A binder at this site on methenyltetrahydrofolate cyclohydrolase must cover a largely helical surface where aromatic side chains lie among lysines and carboxylates. Burying the rings risks stripping water from charged groups that then need new partners. All structures and binding changes here are computed from modelled interfaces, and none is measured.

Target sequence: MLTEQTLNSFLDELASSSPAPGGGSVAALSGALGAALTAMVCNLTIGKKKYAEVEGEMRDILEKAEDLRSHFTVLIDKDTEAFNKVMEAYSLPKETEQQKALRSVAIQGTMKEAALVPLEVMKHVIDALALASIVAEKGNASSASDAGVSAIMLHAACESAALNVSINLASISDKNFVSWKDEEVTSLLKTSKARAEGIVAIVRKKIGGM

Starting antibody Fv: VH: EVQLQQSGPVLVKPGASVKISCKASGYTFTKYSMHWVRQSNGKSLEWIGRIITKDGTTSYKHNFKDKASLTVDKSSSTAYMELHSLTSEDSAVYYCARFLLDYWGQGTTLTVSS VL: QAVVTQESALTTSPGETVTLTCRSSTGIDRTLQDVNWVQEKPDHLFTGLIAGTNIRNPGVPARFSGSLIGDKAALTITGAQTEDEAIYFCALENEYTVVFGGGTKLTVL

Structure prediction before any mutation:
């Protein structure tokens, strides 16, 4: 599992000529980093006398952020697994017309599954940005920059995952699927950008006032 | 601001066909699919179909496959629904709604009466 | 085809938090379908509130939020107001089909 490697080992593999892990695994990792930073802000806010009034809310957000971090972490490996299934479909026999037809169905099916992985990353980013917004507003002011970095990493995850959805859609023949997923990507990107920009604006005001 | 402006109310006899229009403004028409929905007797909503405005690809609820025909005119940013072989059971208010049902037209009342 | 079920009616008071639910006979899988919430006010005024399970549409008040709770979709109104008296539909949609719930009539007294 990629998530059990050292950081250097993962980076070595990413930088190699190997076609996986790639941008989709990186997008999920960026999401996990963003969720972890939101959790960090919660942990640095809980138990502080100055923030006693928001402690209950911070504990609730921490639980949700850790759940999202776990989901993003699973998606790092799931992206590579989906890529491998596509490659297996391409290796199917193609000598007869029946074999070609079965191979084509398998390729299309696995490509659809591969597009859904980065789309799931994008949807989790939306959830995570809602949490990051709250901790940027109400969390420990000493950790304001970490809330800002969380928003930036989450939006980078959304943008990166969008590219990976789109590249998979390019090979899919089902026009309803392609159009639907492309329209979803557009909507998710717009929401992610607006939320991340709002969070960074909050953080910059807090930093400028320090 | 996003607006969907539908054609006015229609009164027709059984067996007729009707074409309802939905003119979109305030956004890039070809970036969003268009849904068509009906509401009978002020009750539940029933999805009729969807058209991909970029290329005209359609999807219909099974029972509307032979009842409705969806088209678009990209140059005027207008979606159309033609309803065929009308009966009194088709009397309803018909709506266009954009992708993910976020913006709705004002509705077109269709009355089919002998 | 999946059957989508909502409460037929709910009553709340101004300032209270109310949660409307939407469930599918086959369960809701967010990776395969989107949950949208639509408000119908008098004179057939339809407004999309929530798209994609939890994304508030532009101009929709912050008191409206969408979520998944277990295998159900939920619309939560935090601090209900008298103008929130309406019928609320959920819709499950994917690239091929849309299925509406029967709608929940919310009364705010």
């Amino acid at each position: 599992m990629l998530t059990e490697q050292t950081l250097n080992s993962f980076l070595d593999e990413l930088a190699s000529s190997s076609p996986a892990p790639g941008g989709g695994s990186v997008a999920a990792l960026s999401g996990a980093l963003g969720a972890a930073l939101t959790a960090m802000v919660c942990n640095l806010t809980i138990g502080k006398k100055k923030y006693a009034e928001v402690e209950g809310e911070m504990r609730d957000i921490l639980e949700k952020a850790e759940d999202l971090r776990s989901h993003f972490t699973v998606l790092i490996d799931k992206d590579t697994e989906a890529f491998n299934k596509v490659m297996e479909a391409y290796s199917l026999p193609k000598e007869t017309e029946q074999q070609k037809a079965l191979r084509s169905v398998a390729i299309q099916g696995t490509m659809k599954e591969a597009a859904l992985v980065p789309l799931e990353v994008m949807k989790h980013v939306i959830d995570a940005l809602a949490l990051a917004s709250i901790v940027a507003e109400k969390g420990n002011a000493s950790s304001a920059s970490d809330a800002g970095v969380s928003a930036i990493m989450l939006h980078a995850a959304c943008e990166s995952a969008a590219l990976n959805v789109s590249i998979n859609l390019a090979s899919i023949s089902d026009k309803n699927f392609v159009s639907w997923k492309d329209e979803e990507v557009t909507s998710l990107l717009k929401t992610s950008k607006a939320r991340a920009e709002g969070i960074v604006a909050i953080v910059r005001k807090k930093i400028g006032g320090m | 601001e996003v607006q969907l402006q539908q054609s006015g109310p229609v009164l027709v006899k059984p067996g007729a066909s009707v074409k309802i229009s939905c003119k979109a403004s305030g956004y890039t028409f070809t970036k969003y699919s268009m849904h068509w929905v009906r509401q009978s007797n002020g009750k539940s909503l029933e999805w009729i179909g969807r058209i991909i405005t970029k290329d005209g690809t359609t999807s219909y609820k099974h029972n509307f496959k032979d009842k409705a025909s969806l088209t678009v005119d990209k140059s005027s940013s207008t979606a159309y629904m033609e309803l065929h072989s009308l009966t009194s059971e088709d009397s309803a208010v018909y709506y266009c709604a954009r992708f993910l049902l976020d913006y709705w037209g004002q509705g077109t009342t269709l009355t089919v009466s002998s | 085809q999946a059957v989508v079920t909502q409460e037929s009616a709910l009553t709340t008071s101004p300032g209270e938090t109310v949660t409307l639910t939407c469930r599918s006979s086959t369960g809701i899988d967010r990776t395969l379908q989107d949950v949208n919430w639509v408000q119908e006010k008098p004179d057939h005024l339809f407004t999309g509130l929530i798209a994609g399970t939890n994304i508030r549409n532009p101009g929709v008040p912050a008191r409206f939020s969408g979520s998944l709770i277990g295998d159900k979709a939920a619309l939560t109104i935090t601090g209900a107001q008298t103008e929130d008296e309406a019928i609320y539909f959920c819709a499950l949609e994917n690239e091929y089909t849309v299925v509406f719930g029967g709608g929940t009539k919310l009364t705010v007294l």

Binder residues are marked HC (heavy chain) or LC (light chain), and unmarked residues are the target's. Numbering is sequential along each chain.

The first mutant is HC Y32F, at a CDR-H1 tyrosine that only grazes E183. It scores above the starting antibody and becomes the working design. The phenylalanine lightly contacts both E183 and S187, and dropping the hydroxyl may make the ring easier to bury.

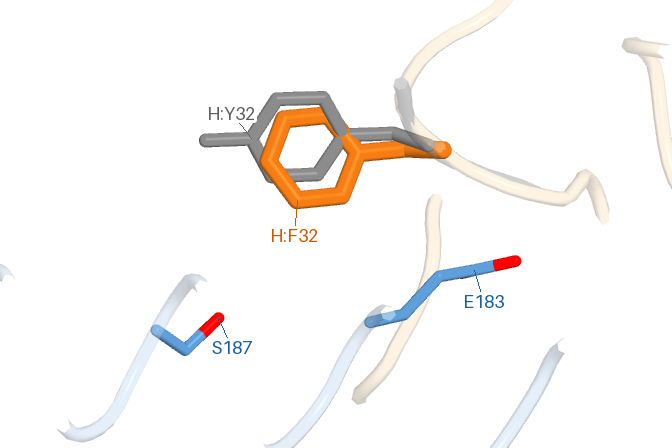
HC Y32F beside E183 and S187, with the old side chain gray, the new one orange and target residues blue. In every panel, a dashed line is a polar contact in that particular model; the discussion ignores those that don't recur across predictions.

In HC K31S/L100N with LC E95P, the old lysine brushes E183 and the leucine rests on W180. The glutamate, in CDR-L3, lies against N176, F177 and W180 and pairs with K181. Together the replacements are expected to help, and all are kept. LC P95 retains those contacts except the salt bridge, while HC S31 still brushes E183 and HC N100 has no stable partner. Proline may suit the aromatic patch, though shifts elsewhere, including a new HC K54 salt bridge to D182, prevent assigning credit.

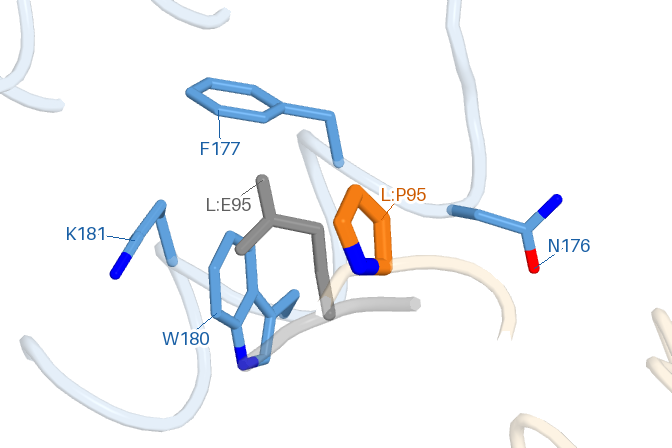
LC E95P with N176, F177, W180 and K181.

HC L101G with LC I55T changes a CDR-H3 leucine that has no steady contact and a CDR-L2 isoleucine that leans on K123. This mutant scores above the working design and replaces it. The glycine also lacks a partner, and the threonine skims K123 and L188. The LC G52 backbone gains a hydrogen bond to K123, but the D182 salt bridge disappears, so the contacts give no clear explanation.

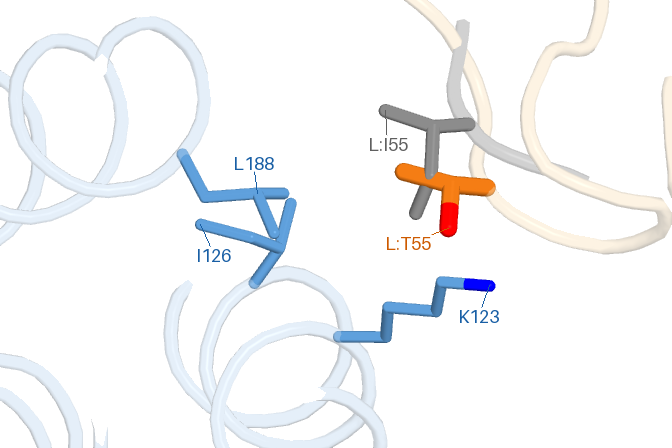
LC I55T with K123, I126 and L188.

LC E93S/N94R alters a glutamate that lies against W180 and hydrogen-bonds to it, along with an asparagine at the ring's edge. The pair is expected to hurt badly and is dropped. The model cannot place the antibody reliably. Losing the bond to the indole, or adding positive charge to a loop facing a lysine-bearing surface, could be responsible.

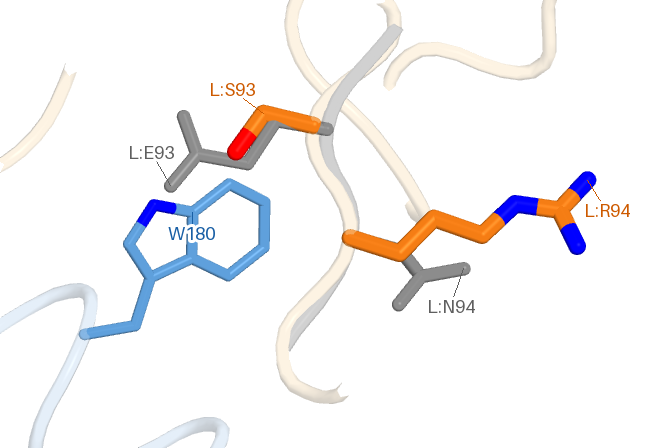
LC E93S/N94R with W180.

HC S33P is paired with LC Q33F. The serine hydrogen-bonds to E183 through both backbone and side chain, whereas the glutamine just reaches W180. The mutant scores far below the working design, and its binding mode is uncertain. Proline has neither an amide hydrogen nor a hydroxyl to offer E183, a likely cause, although the added phenylalanine may contribute.

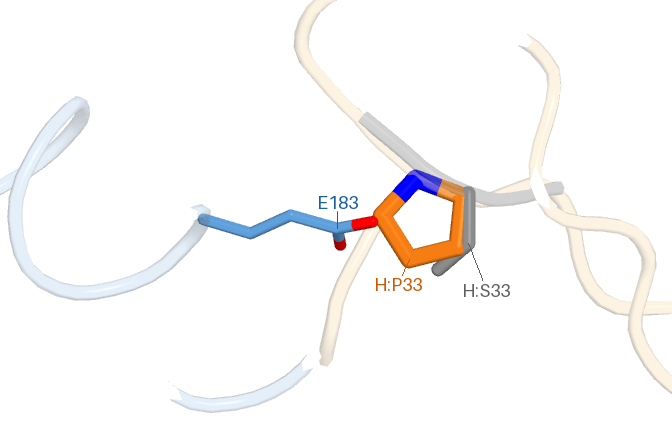
HC S33P near E183, overlaid on the working design's pose.

HC F32N with LC D34S/Y96G affects several regions. The phenylalanine now covers E183 and S187. The CDR-L1 aspartate touches W180 and pairs with K181, but sits near the like-charged E184. The tyrosine hydrogen-bonds to D174 and contacts N176. Predicted binding is about unchanged, so the working design stands. In a shifted pose, LC S34 hydrogen-bonds to E184, and HC H35 and HC W47 meet W180, perhaps offsetting the faint contacts left at HC N32 and LC G96.

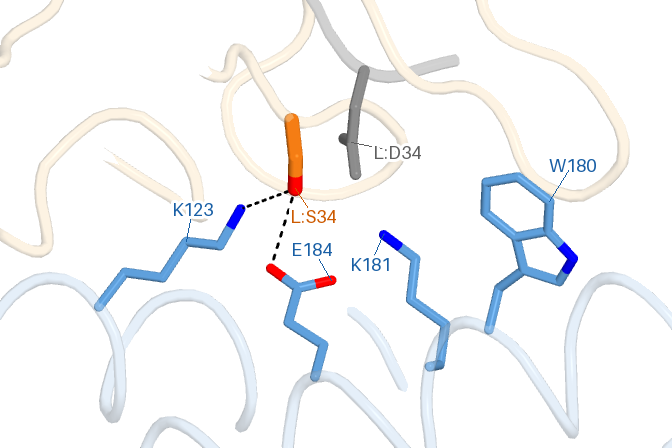
LC D34S with K123, W180, K181 and E184.

LC T31S/D34F changes the same aspartate and a threonine resting on E113 and L116. A large drop in predicted binding follows, with no dependable placement, and neither replacement is retained. A bulky nonpolar ring probably fits poorly between K181 and E184, and serine also gives up a methyl group near L116.

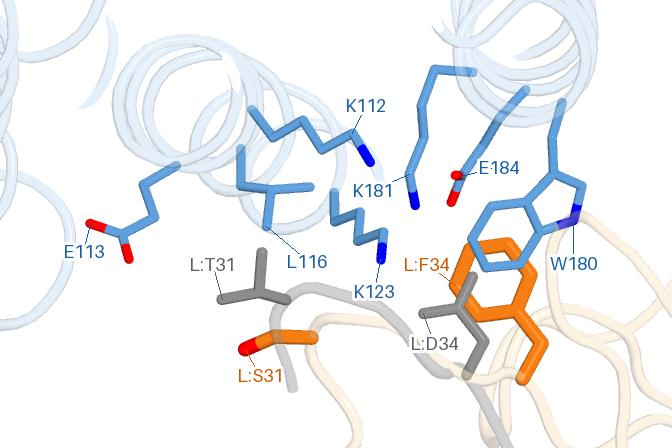
LC T31S/D34F with K112, E113, L116, K123, W180, K181 and E184.

LC G52A/N94R modifies the glycine whose backbone binds K123 and the asparagine bordering W180. It scores far below the working design, leaving the interface unresolved. Alanine may crowd the approach to K123. The arginine is also suspect, having appeared in another poorly scoring mutant, but it is not tested alone.

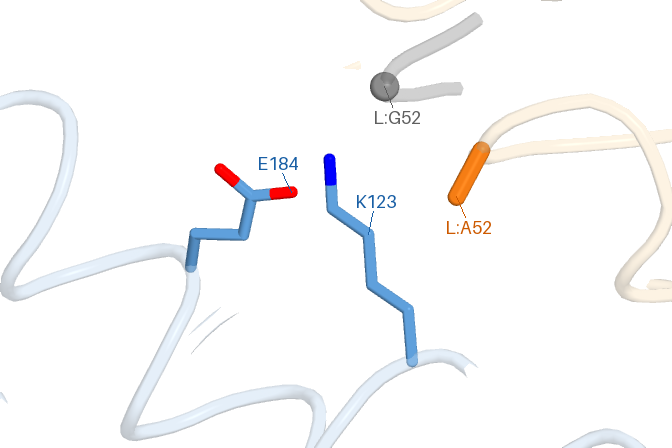
LC G52A with K123 and E184.

LC D34E/T53N lengthens the acid beside W180, K181 and E184 and replaces a threonine with no lasting target contact. This combination is expected to help and is carried forward. LC E34 forms salt bridges with both K123 and K181 while staying against W180 and near E184. LC T31 gains K112, and the LC G52 hydrogen bond is lost. Since LC N53 makes no steady contact, the glutamate's extra reach is the more plausible cause.

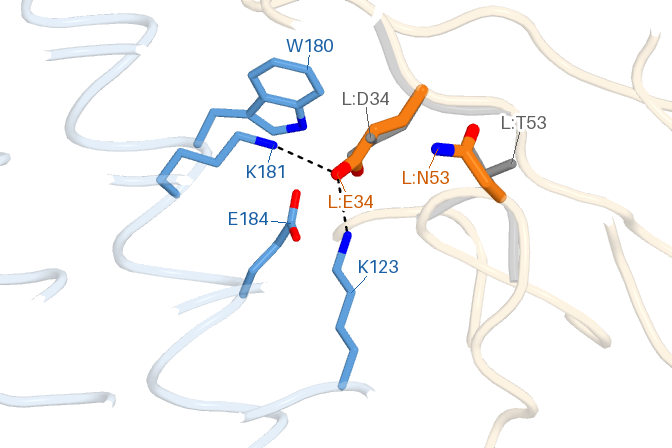
LC D34E/T53N with K123, W180, K181 and E184.

HC R50H with LC P95Y replaces a CDR-H2 arginine hydrogen-bonded to N176 and the proline against N176, F177 and W180. The result scores far below the working design. Histidine scarcely reaches N176. Tyrosine keeps the proline's partners and adds D174, but LC T31, LC L32 and LC P58 lose K112, F177 and T191, respectively. The larger ring may displace the light chain, compounding the lost hydrogen bond.

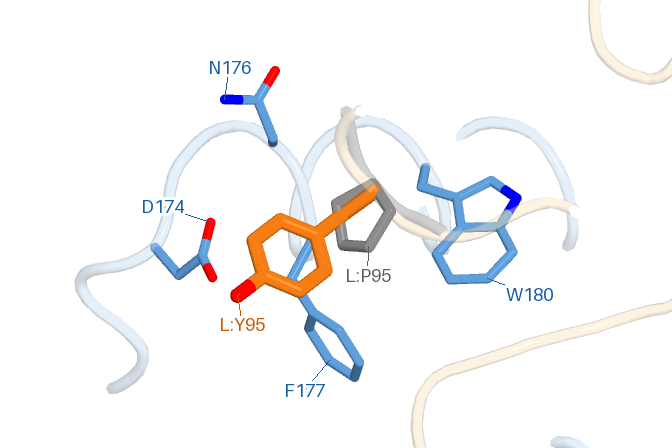
LC P95Y with D174, N176, F177 and W180.

HC I52K with LC Y96L changes an isoleucine loosely adjoining N176 and S179, and the tyrosine that binds D174 and touches N176. The mutant scores level with the working design and is not adopted. The lysine hydrogen-bonds to N176 and lies along S179, while the leucine keeps N176 but loses D174. These changes may cancel.

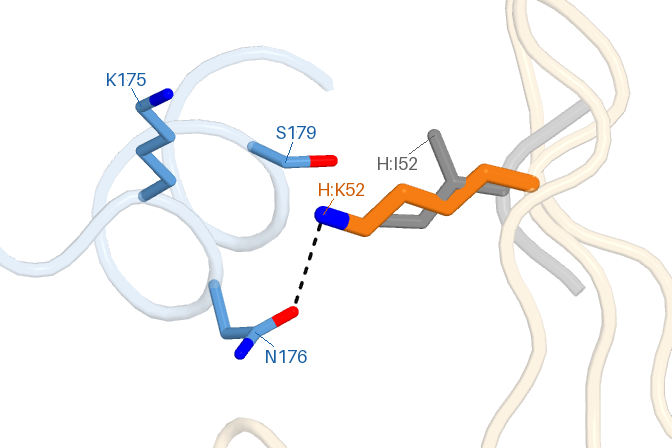
HC I52K with K175, N176 and S179.

LC P58V/N94D exchanges the proline against T191 and the asparagine beside W180. No appreciable change is predicted, and the working design stays. Valine and aspartate reproduce the old contacts, suggesting that replacements of similar size are tolerated here.

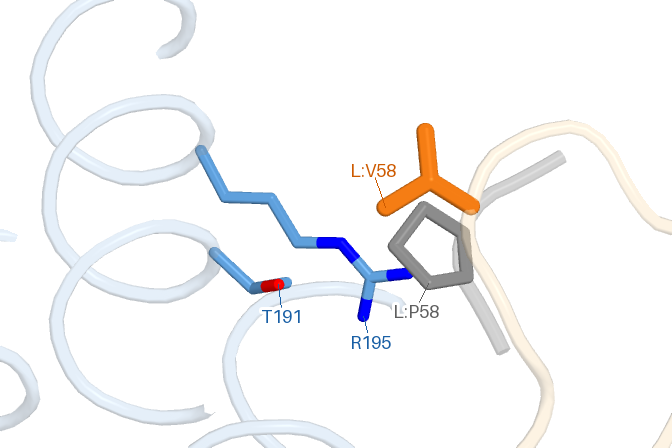
LC P58V with T191 and R195.

LC P58T/P95T replaces the proline at T191 and the one at N176, F177 and W180. The pair is expected to hurt and is set aside. LC T58 only grazes T191 and R195, LC T95 loses W180, and CDR-L1 gives up contacts with K112 and F177. Both positions may prefer a compact nonpolar side chain.

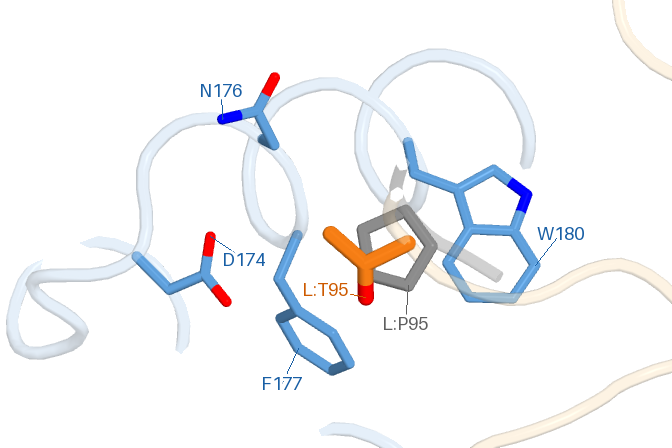
LC P95T with D174, N176, F177 and W180.

LC E34T/E93D/P95E alters the glutamate bridging K123 and K181, the glutamate bonded to W180, and the proline beside F177. All these residues touch W180. The mutant scores far below the working design and yields no trustworthy complex. Shortening both glutamates while returning a charge to the aromatic patch probably disrupts the fit around the tryptophan.

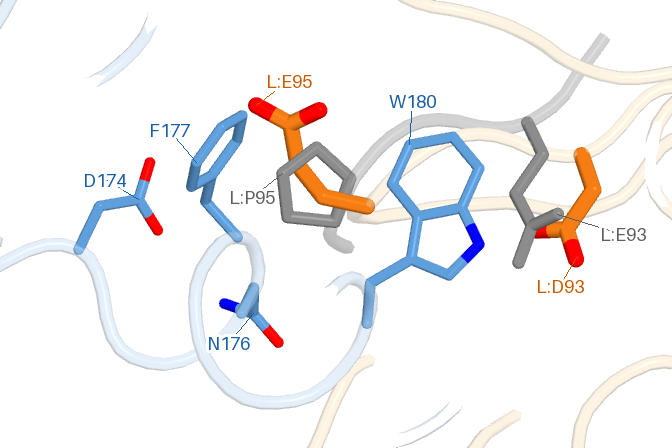
LC E93D/P95E with D174, N176, F177 and W180.

LC L32V/E34Q trims the leucine against F177 and neutralizes the lysine-bridging glutamate. It scores about even with the working design and is not taken up. Valine lightly touches K112, F177 and W180. Glutamine keeps W180 and hydrogen-bonds to K181, and the LC G52 bond to K123 returns. Relief of the repulsion from E184 may balance the lost salt bridges.

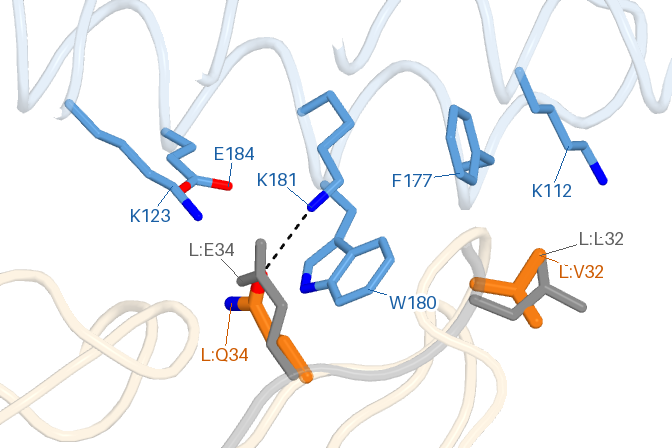
LC L32V/E34Q with K112, K123, F177, W180, K181 and E184.

The best design carries HC K31S/Y32F/L100N/L101G and LC D34E/T53N/I55T/E95P. It scores far above the starting antibody, with a confidently modelled interface.

Final sequence: VH: EVQLQQSGPVLVKPGASVKISCKASGYTFTSFSMHWVRQSNGKSLEWIGRIITKDGTTSYKHNFKDKASLTVDKSSSTAYMELHSLTSEDSAVYYCARFNGDYWGQGTTLTVSS VL: QAVVTQESALTTSPGETVTLTCRSSTGIDRTLQEVNWVQEKPDHLFTGLIAGNNTRNPGVPARFSGSLIGDKAALTITGAQTEDEAIYFCALENPYTVVFGGGTKLTVL

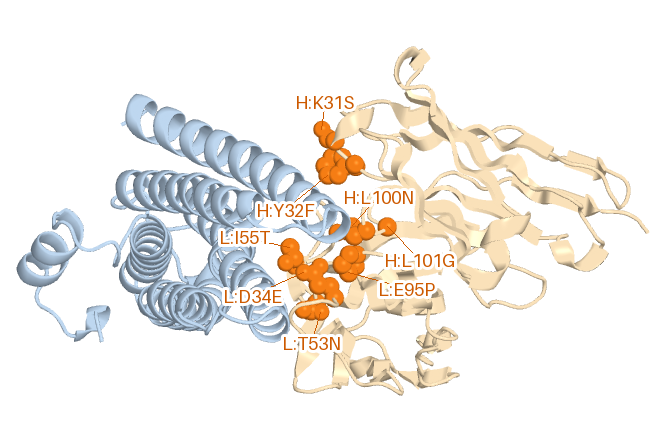
The final complex, with the target pale blue, the binder pale orange and side chains that differ from the start as orange spheres.

The predictions favor a binder that surrounds W180 and gives nearby polar groups suitable partners. LC E93 hydrogen-bonds to the indole, and compact, nonpolar LC P95 spans N176, F177 and W180. LC position 34 suits a long polar side chain that reaches K181: glutamate also engages K123, but glutamine appears comparable. On the heavy chain, HC S33 donates hydrogen bonds to E183, HC R50 binds N176, and HC F32 and HC F99 cover the helix around E183 and S187. LC Y96 and the peripheral LC P58 appear more tolerant of replacement.

The predictions argue against proline at HC 33, large rings at LC 34 or LC 95, arginine at LC 94, and shortening LC E93 or HC R50. These cautions all come from combined replacements, so each individual effect remains an inference.